The target is a bacterial polymerase nucleotidyl transferase domain-containing protein.

Target sequence: MTANDYKIARELKEMLASQTNLLDFRVFGSRARGDADTESDMDVFVEVESLTPEVKEKIHETTWAVGFKNFMVISPLIVSRFELEQTALRSSSIIRSITREGVTV

Starting nanobody, numbered sequentially along the chain: QVQLQESGGGLVQAGGSLRLSCAASGRTDGIVAMGWFRQAPGKEREFVATVIYLSGLTVYADFVKGRFTLSRDNAKNMVYLQMNSLKPEDTAVYYCGALVRREDGNGLVPHAYWGQGTQVTVSS

Modelled complex:
């Protein structure tokens, strides 16, 4: 990840932590692997304790506003602790990829 | 579609104040954030301030250092930027921006709309 990517990701993490019960936050995809260009999306993994429609909307709006501020498209993958612990999601290829390649900030 | 109209720019002496206004019209029910950006000649556009509609959270660029205050009037779909203690470095075209949820429901990425800009000139 570039220094600019790291700065943007930390800003988003800090805002989400102030507004939600954030459990984990990681950058994944091309920016985490280091094969992104300046126009690539930033993919972020967002795990919260409890996921309601209101919490999900707050995460989306905050993510969009940080992207807006920084001229970057930021795409969140939002999950709850229940989904990761109690459903087949934990075995999915995307979650395994995030576990292997995701960058904490 | 959303239209944005800025007003309140002008010439002011260093240390002075200006209040910028931005009115949103059109399909405004999908607005999720509004804010101010600026662009000085020969420079890239830079962020000044934004408000997130759902939470009411306001965010400022570091260079603001408490000199500018963003506020909004929800009933009129307006945002304001009160600019105090202005410096020559604040000279730029100031743009209002709005982030609008796409109405077709298939887009998870909202669309940004921009105003025409208003010139702020701060003389020393």
């Amino acid at each position: 990840m570039t220094a600019n990517d790291y700065k943007i990701a930390r800003e988003l993490k800090e805002m989400l932590a102030s507004q939600t019960n954030l459990l984990d936050f990681r950058v994944f995809g091309s920016r985490a692997r280091g094969d992104a260009d300046t126009e690539s999306d930033m993919d972020v993994f967002v795990e919260v304790e409890s996921l309601t429609p209101e919490v999900k909307e707050k995460i989306h709006e905050t993510t969009w506003a940080v992207g807006f501020k920084n001229f970057m498209v930021i795409s969140p993958l939002i999950v709850s602790r229940f989904e990761l612990e109690q459903t087949a999601l934990r075995s999915s290829s995307i979650i395994r990829s995030i576990t292997r390649e995701g960058v904490t900030v | 579609q959303v239209q944005l109209q800025e007003s309140g720019g002008g010439l002011v002496q260093a240390g002075g104040s200006l209040r910028l206004s931005c009115a949103a019209s059109g399909r405004t029910d999908g607005i999720v954030a509004m804010g101010w950006f600026r662009q000085a000649p020969g420079k890239e556009r830079e962020f000044v301030a934004t408000v997130i509609y759902l939470s009411g959270l306001t965010v400022y660029a570091d260079f603001v250092k408490g000199r500018f205050t963003l506020s909004r009037d929800n009933a009129k779909n307006m945002v304001y930027l009160q600019m105090n203690s202005l410096k020559p470095e604040d000279t730029a075209v100031y743009y209002c921006g709005a982030l609008v949820r796409r109405e077709d429901g298939n887009g998870l990425v909202p669309h940004a709309y921009w105003g025409q800009g208003t010139q702020v000139t701060v003389s020393s």

All structures and binding effects described here are computed predictions, and none has been measured.

## Valine 32 to tyrosine

In the binder's CDR1 loop, Val32 rests against the target's Glu61 and Trp64. What does V32Y do to the starting design?

The variant is expected to be a much weaker binder. Tyr32 meets the same residues, so the contacts alone do not explain the loss. Its ring may be too bulky for a space that suits valine.

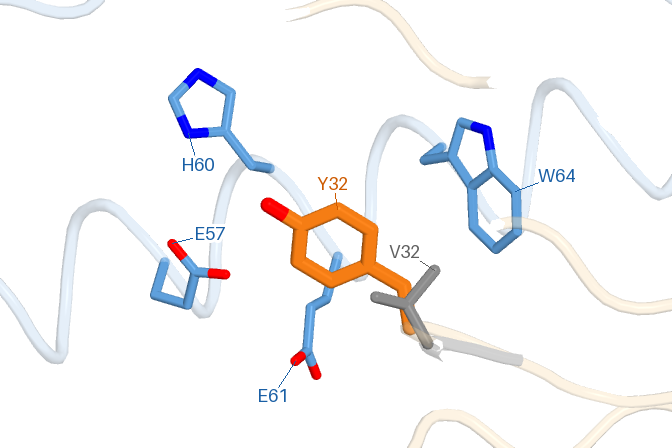
V32Y is shown near the target's Glu61 and Trp64, with the old side chain gray, the new one orange and target residues blue. Each close-up shows one of several predicted models, with close polar atoms joined by dashes; only those that persist from model to model count as bonds in the text.

## Leucine 54 to serine

The binder's Leu54, in CDR2, lies against the target's Glu57, Lys58 and Glu61, and makes a backbone hydrogen bond to Glu61. How does L54S compare?

The swap is predicted to be harmless but no improvement, and the parent sequence, the best design so far, stays. Ser54 gives up the packing but hydrogen-bonds to Glu61, which may compensate.

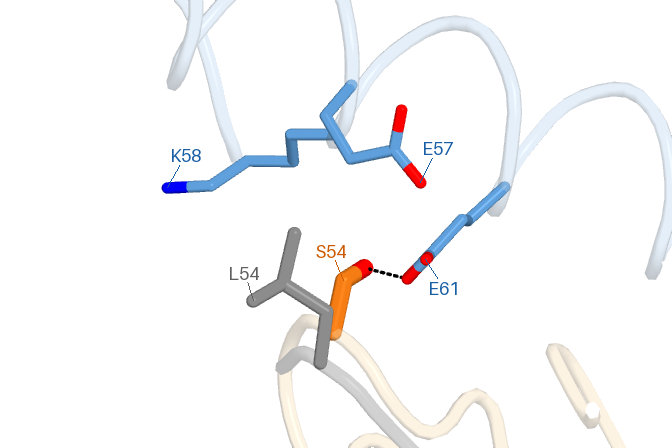
L54S is shown with the target's Glu57, Lys58 and Glu61.

## Glycine 35 to tyrosine

Gly35 in CDR1 only grazes the target's Phe68. What follows from G35Y?

Predicted binding is about the same. Tyr35 meets the target's Ala65, Phe68 and Lys69 and hydrogen-bonds to the Ala65 backbone. The binder's Leu57 also gains contact with Gln19, and its Ala112 with Phe68. A ring evidently fits, but the added contacts bring no clear benefit, and the swap is left behind.

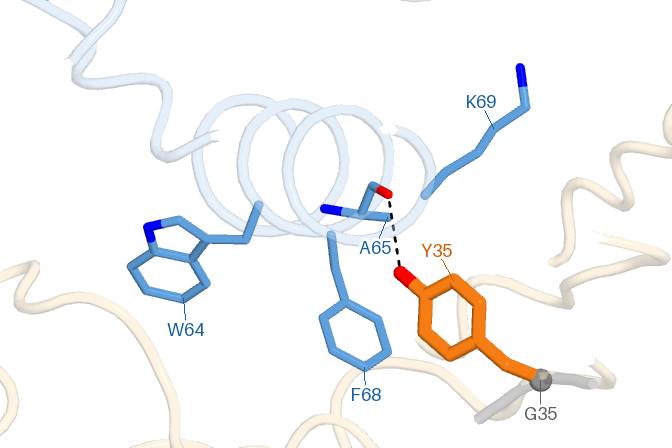
G35Y is shown with the target's Ala65, Phe68 and Lys69.

## Leucine 99 to arginine

Leu99 in CDR3 touches the target's aromatic Trp64 and Phe68. What happens with L99R?

The model makes this variant less likely to bind. Arg99 keeps Phe68 but loses Trp64, as does the binder's Pro110, while its Ser55 gains a backbone hydrogen bond to Glu61. A charged side chain probably suits this hydrophobic patch less well than leucine.

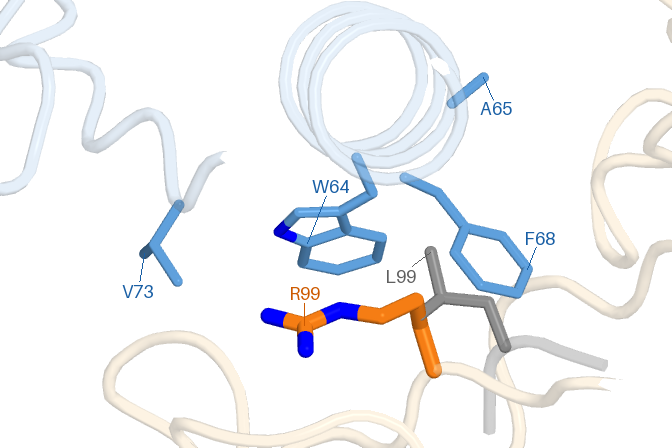
L99R is shown with the target's Trp64 and Phe68.

## Proline 110 to phenylalanine

CDR3's Pro110 sits against the target's Trp64. How does P110F fare?

It is predicted to weaken binding sharply. The model cannot place the variant reliably, so its contacts are unknown. Proline may both shape the loop and fit a gap too small for phenylalanine.

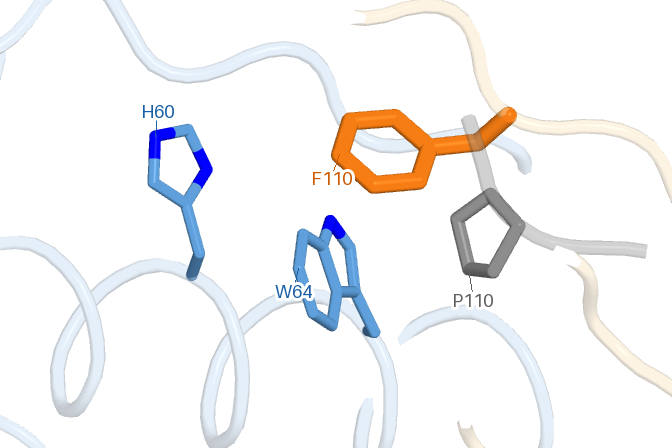
P110F is shown with the target's His60 and Trp64.

## Threonine 50 to tryptophan

Thr50 in CDR2 has only a glancing contact with the target's Phe68. What is the effect of T50W?

Little change in binding is expected, and threonine stays. Trp50 lies against the target's Ala65 and Phe68, while the binder's Ile52 reaches Thr62 and its Ser55 and Leu57 reach Gln19. The cost of accommodating the large ring may offset these contacts.

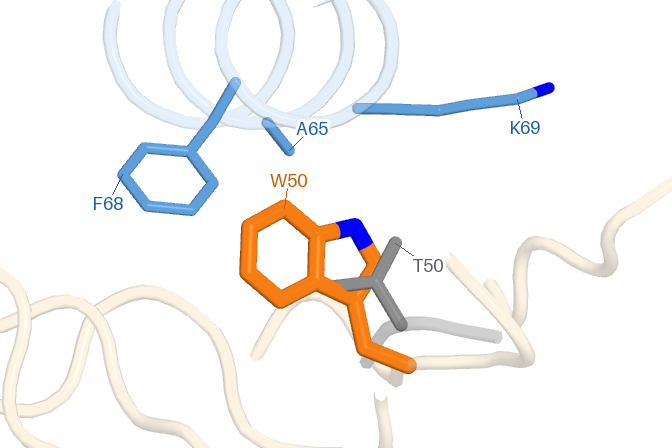
T50W is shown with the target's Ala65, Phe68 and Lys69.

## Glycine 97 to glutamate

At the base of CDR3, Gly97 just brushes the target's Phe68. What does G97E do?

This swap is predicted to be very harmful, and no dependable bound structure emerges. A likely cause is the cost of burying a negative charge beside a hydrophobic ring.

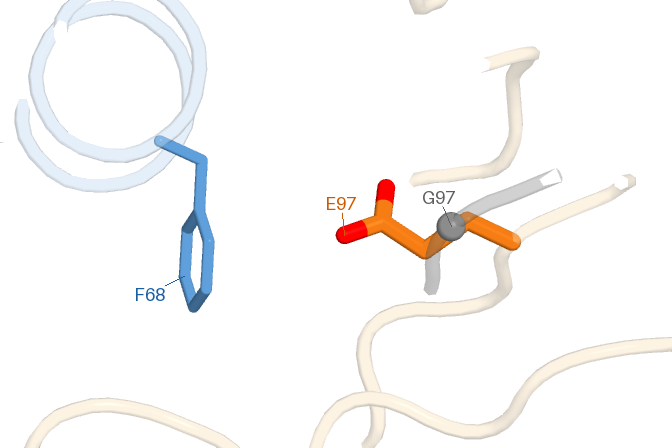
G97E is shown with the target's Phe68.

## Serine 55 to lysine

Ser55 in CDR2 lightly touches the target's Gln19. How does S55K compare with the parent sequence?

By the model, the variant is far less likely to bind, and its position on the target is uncertain. Lysine might crowd this edge or be repelled by the target's nearby Lys58, but no contacts confirm either idea.

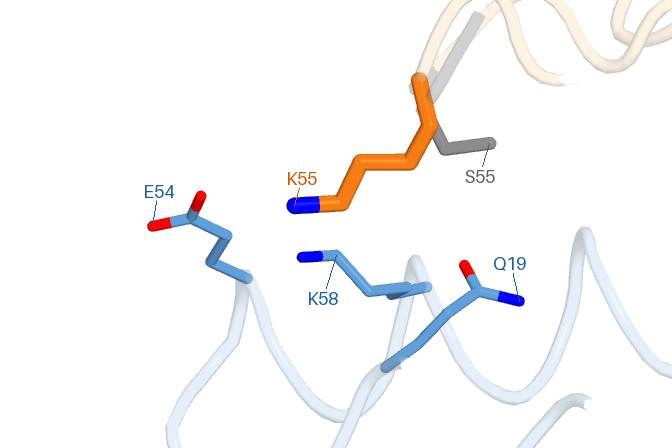
The S55K variant is laid onto the earlier design's pose, near the target's Gln19, Glu54 and Lys58.

## Leucine 57 to serine

The binder's Leu57, in CDR2, skims the target's Met15 and Gln19. What comes of L57S?

A weaker binder is expected. Ser57 makes no consistent contact with the target, suggesting that even leucine's light hydrophobic contact is useful.

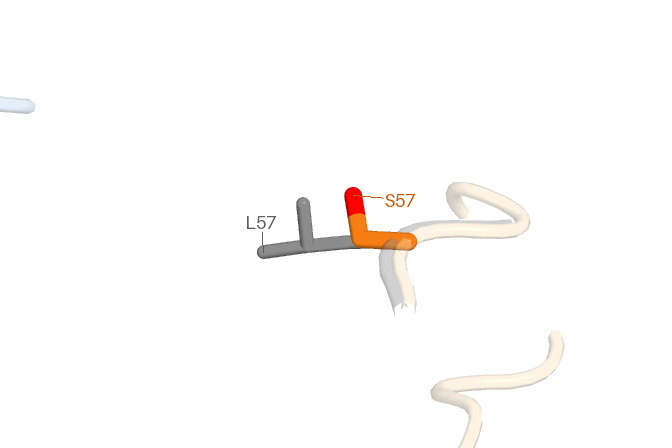
L57S is shown with the old binder laid onto the new pose and no target residue close enough to draw.

## Methionine 34 to glutamate

Met34 in CDR1 is marginally in contact with the target's Phe68. What does M34E change?

The swap is predicted to be neutral for binding and is not kept. Glu34 is just as marginal. This side chain usually points into the nanobody's core, so a charge could still compromise folding.

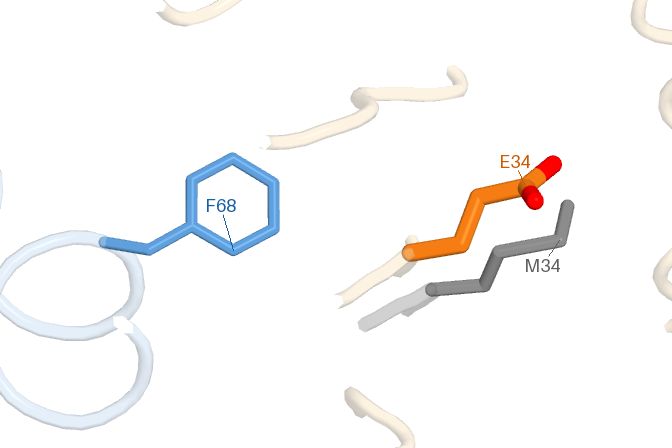
M34E is shown with the target's Phe68.

## Tyrosine 53 to histidine

Tyr53 in CDR2 grazes the target's Glu61. How does Y53H fare?

It is predicted to strengthen binding, and the variant becomes the parent sequence. His53 also only grazes Glu61, so the contacts leave the gain unexplained. A smaller polar ring may sit more comfortably near that acidic side chain.

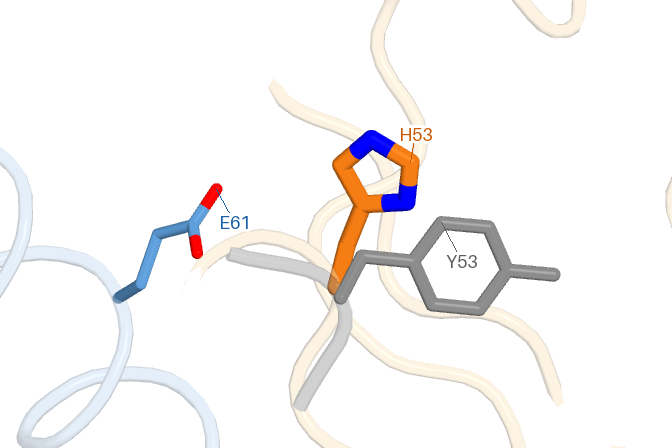
Y53H is shown with the target's Glu61.

## Leucine 99 to lysine

The binder's Leu99 adjoins the target's Trp64 and Phe68. With His53 in place, what does L99K do?

The variant is expected to be a far weaker binder, and the model finds no trustworthy placement for it. Together with the arginine result, this suggests that the aromatic patch tolerates positive charge poorly.

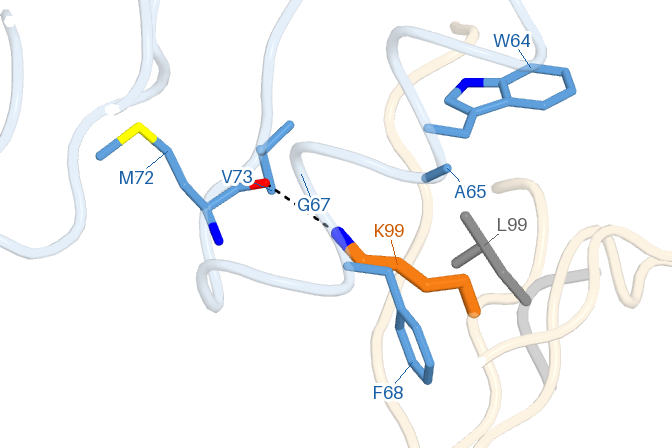
L99K is shown with the target's Trp64, Phe68 and Val73.

## Leucine 108 to proline

Leu108 in CDR3 has no lasting contact with the target. What follows from L108P?

The swap is predicted to be helpful, so the parent sequence now carries Y53H/L108P. Pro108 settles against the target's Trp64, although the binder's Ala33 loses Phe68 and its Arg45 loses Phe71. Proline's restricted backbone may hold CDR3 in a favorable shape.

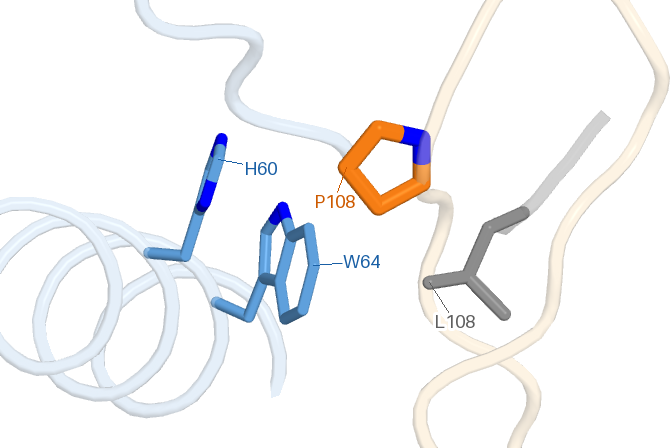
L108P is shown with the target's His60 and Trp64.

## Leucine 54 to phenylalanine

The binder's Leu54 spans the target's Glu57, Lys58 and Glu61. How does L54F compare?

The model predicts weaker binding. Phe54 retains Lys58 and Glu61, including the backbone hydrogen bond, but loses Glu57. The binder's Ala33 and Arg45 regain Phe68 and Phe71, respectively. Since serine is tolerated here, the trouble is more likely the bulky ring than the lost contact.

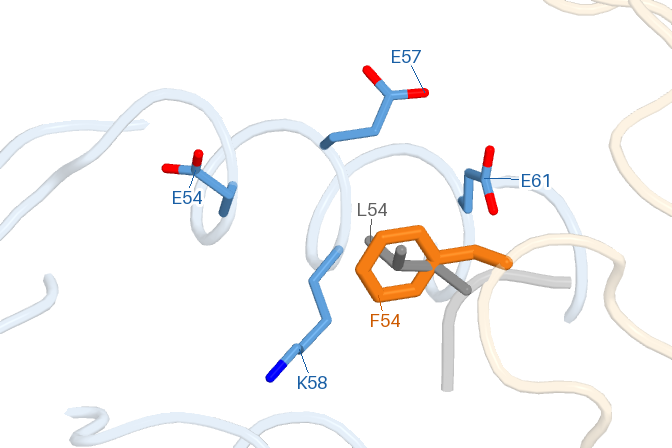
L54F is shown with the target's Glu57, Lys58 and Glu61.

## Proline 108 to tyrosine

The binder's Pro108 now leans on the target's Trp64. What is the effect of P108Y?

Binding is predicted to weaken greatly, even though Tyr108 also touches Trp64. Proline outperforms both leucine and tyrosine, which suggests that its compactness or backbone shape matters more than simply reaching the tryptophan.

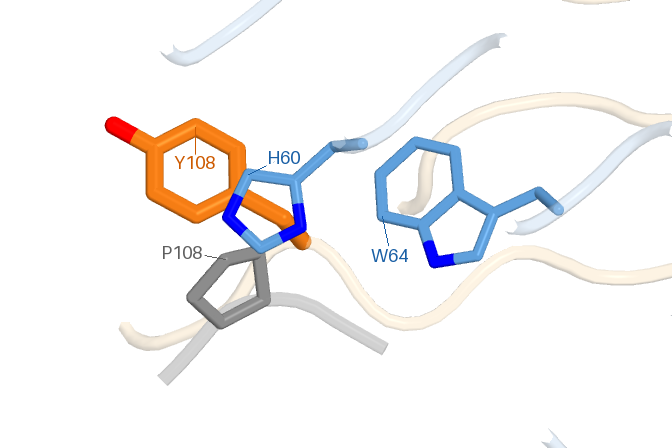
P108Y is shown with the target's His60 and Trp64.

## Alanine 112 to glutamine

Ala112 in CDR3 brushes the target's Phe68. What happens with A112Q?

The variant is about as likely to bind as the parent sequence, by the model, so alanine remains. Gln112 makes fuller contact with Phe68, but a polar side chain may gain little from it.

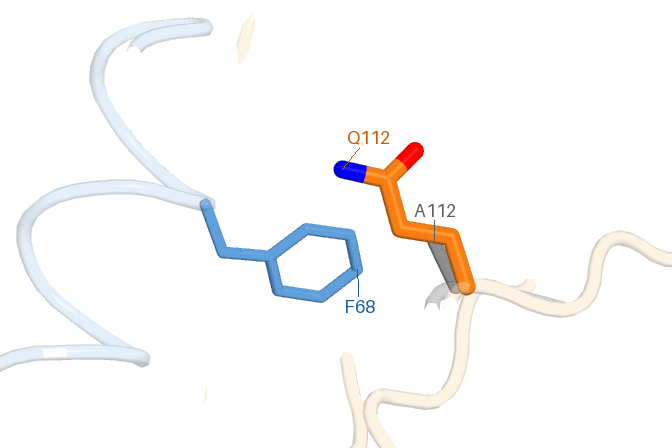
A112Q is shown with the target's Phe68.

## Isoleucine 31 to leucine

Ile31 in CDR1 has a faint contact with the target's Glu61. What does I31L do?

It is predicted to be harmless, without a gain, and is not carried forward. Leu31 has no regular target contact, so this position probably contributes little directly.

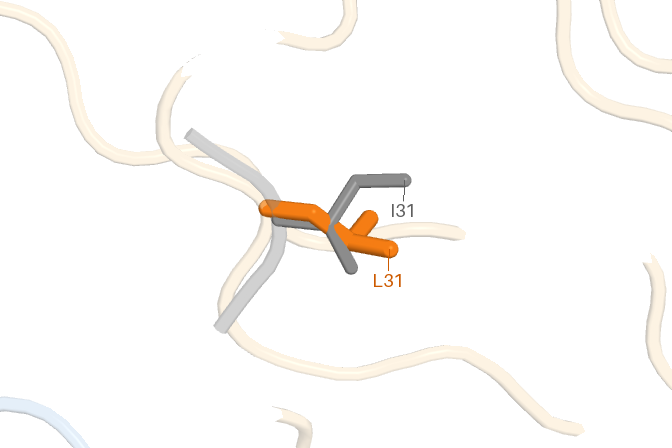
I31L is shown with no target residue close enough to draw.

## Leucine 54 to lysine

Besides lying against the target's Glu57, Lys58 and Glu61, the binder's Leu54 bonds to Glu61 through its backbone. How does L54K fare?

The swap is predicted to be harmful. Lys54 forms a salt bridge with Glu57 but loses the packing and hydrogen bond, and the binder's Val32 also loses Glu61. An exposed salt bridge probably cannot replace the hold on Glu61, to which both leucine and serine hydrogen-bond.

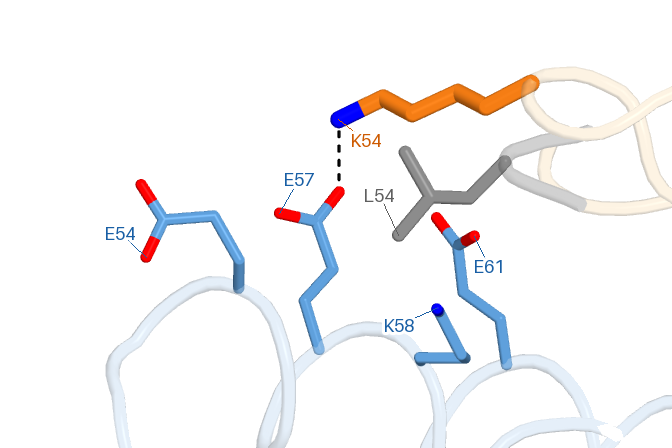
L54K is shown with the target's Glu57, Lys58 and Glu61.

## Glycine 97 to phenylalanine

The binder's Gly97 offers no side chain to the target's Phe68, which it only grazes. What comes of G97F?

The variant is expected to be a stronger binder and becomes the parent sequence. Phe97 rests against Phe68. The binder also gains a backbone hydrogen bond from Tyr60 to Lys69, a salt bridge from Asp62 to Lys7 and a contact from Val109 to Val73, while its Leu99 and Pro108 leave Trp64. The contrast with glutamate suggests that this space suits a hydrophobic ring, though the wider rearrangement may contribute too.

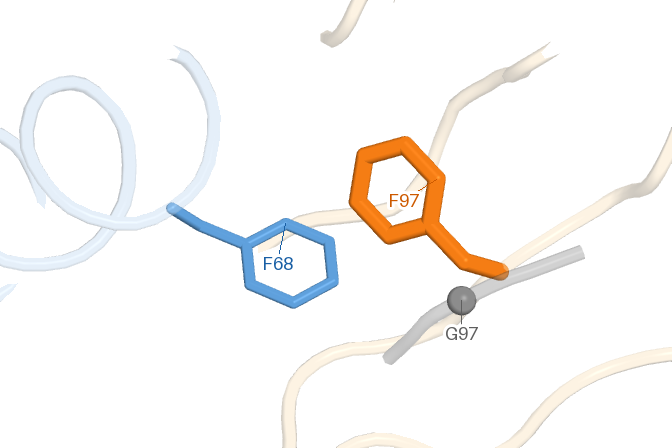
G97F is shown with the target's Phe68.

## The resulting design

The best design carries Y53H/G97F/L108P. It is predicted to bind much more strongly than the starting nanobody, and its interface is modelled with confidence.

Final sequence: QVQLQESGGGLVQAGGSLRLSCAASGRTDGIVAMGWFRQAPGKEREFVATVIHLSGLTVYADFVKGRFTLSRDNAKNMVYLQMNSLKPEDTAVYYCFALVRREDGNGPVPHAYWGQGTQVTVSS

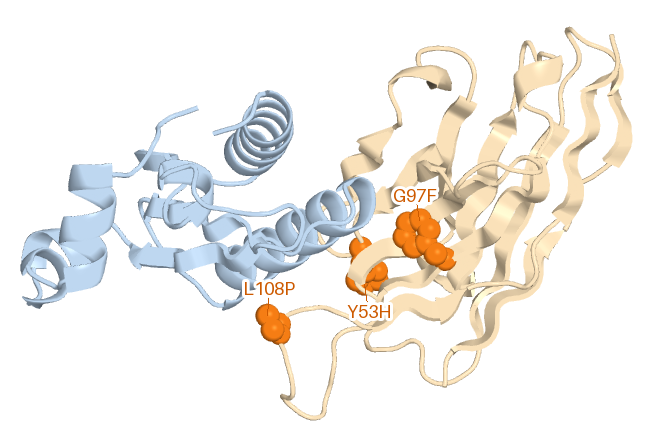
The final complex shows the target in pale blue, the binder in pale orange and the side chains changed by Y53H/G97F/L108P as orange spheres.

## What the target wants

The predictions favor hydrophobic cover for the target's helical Trp64 and Phe68. The binder's Phe37, Phe97, Leu99, Ala112 and Trp114 surround Phe68, while the compact Val32 and Pro110 meet Trp64. Proline is preferred at binder position 108, perhaps for loop shape, since its Trp64 contact is absent from the final model.

The target's Glu61 takes a salt bridge from the binder's Arg101 and a backbone hydrogen bond from Leu54. Leucine or serine suits position 54, and histidine is favored over tyrosine at 53. Toward the edges, the predictions favor a small residue at binder position 55 and leucine at 57, near the target's Met15 and Gln19. The binder's Phe47, Val59 and Tyr60 engage Lys69 and its Asp62 pairs with Lys7, though these residues are not varied here.

The predictions argue against charge at binder positions 97 and 99, lysine at 54 and 55, and large aromatic rings at 32, 54, 108 and 110. Extra contact alone, as at 35, 50 and 112, brings no clear predicted gain.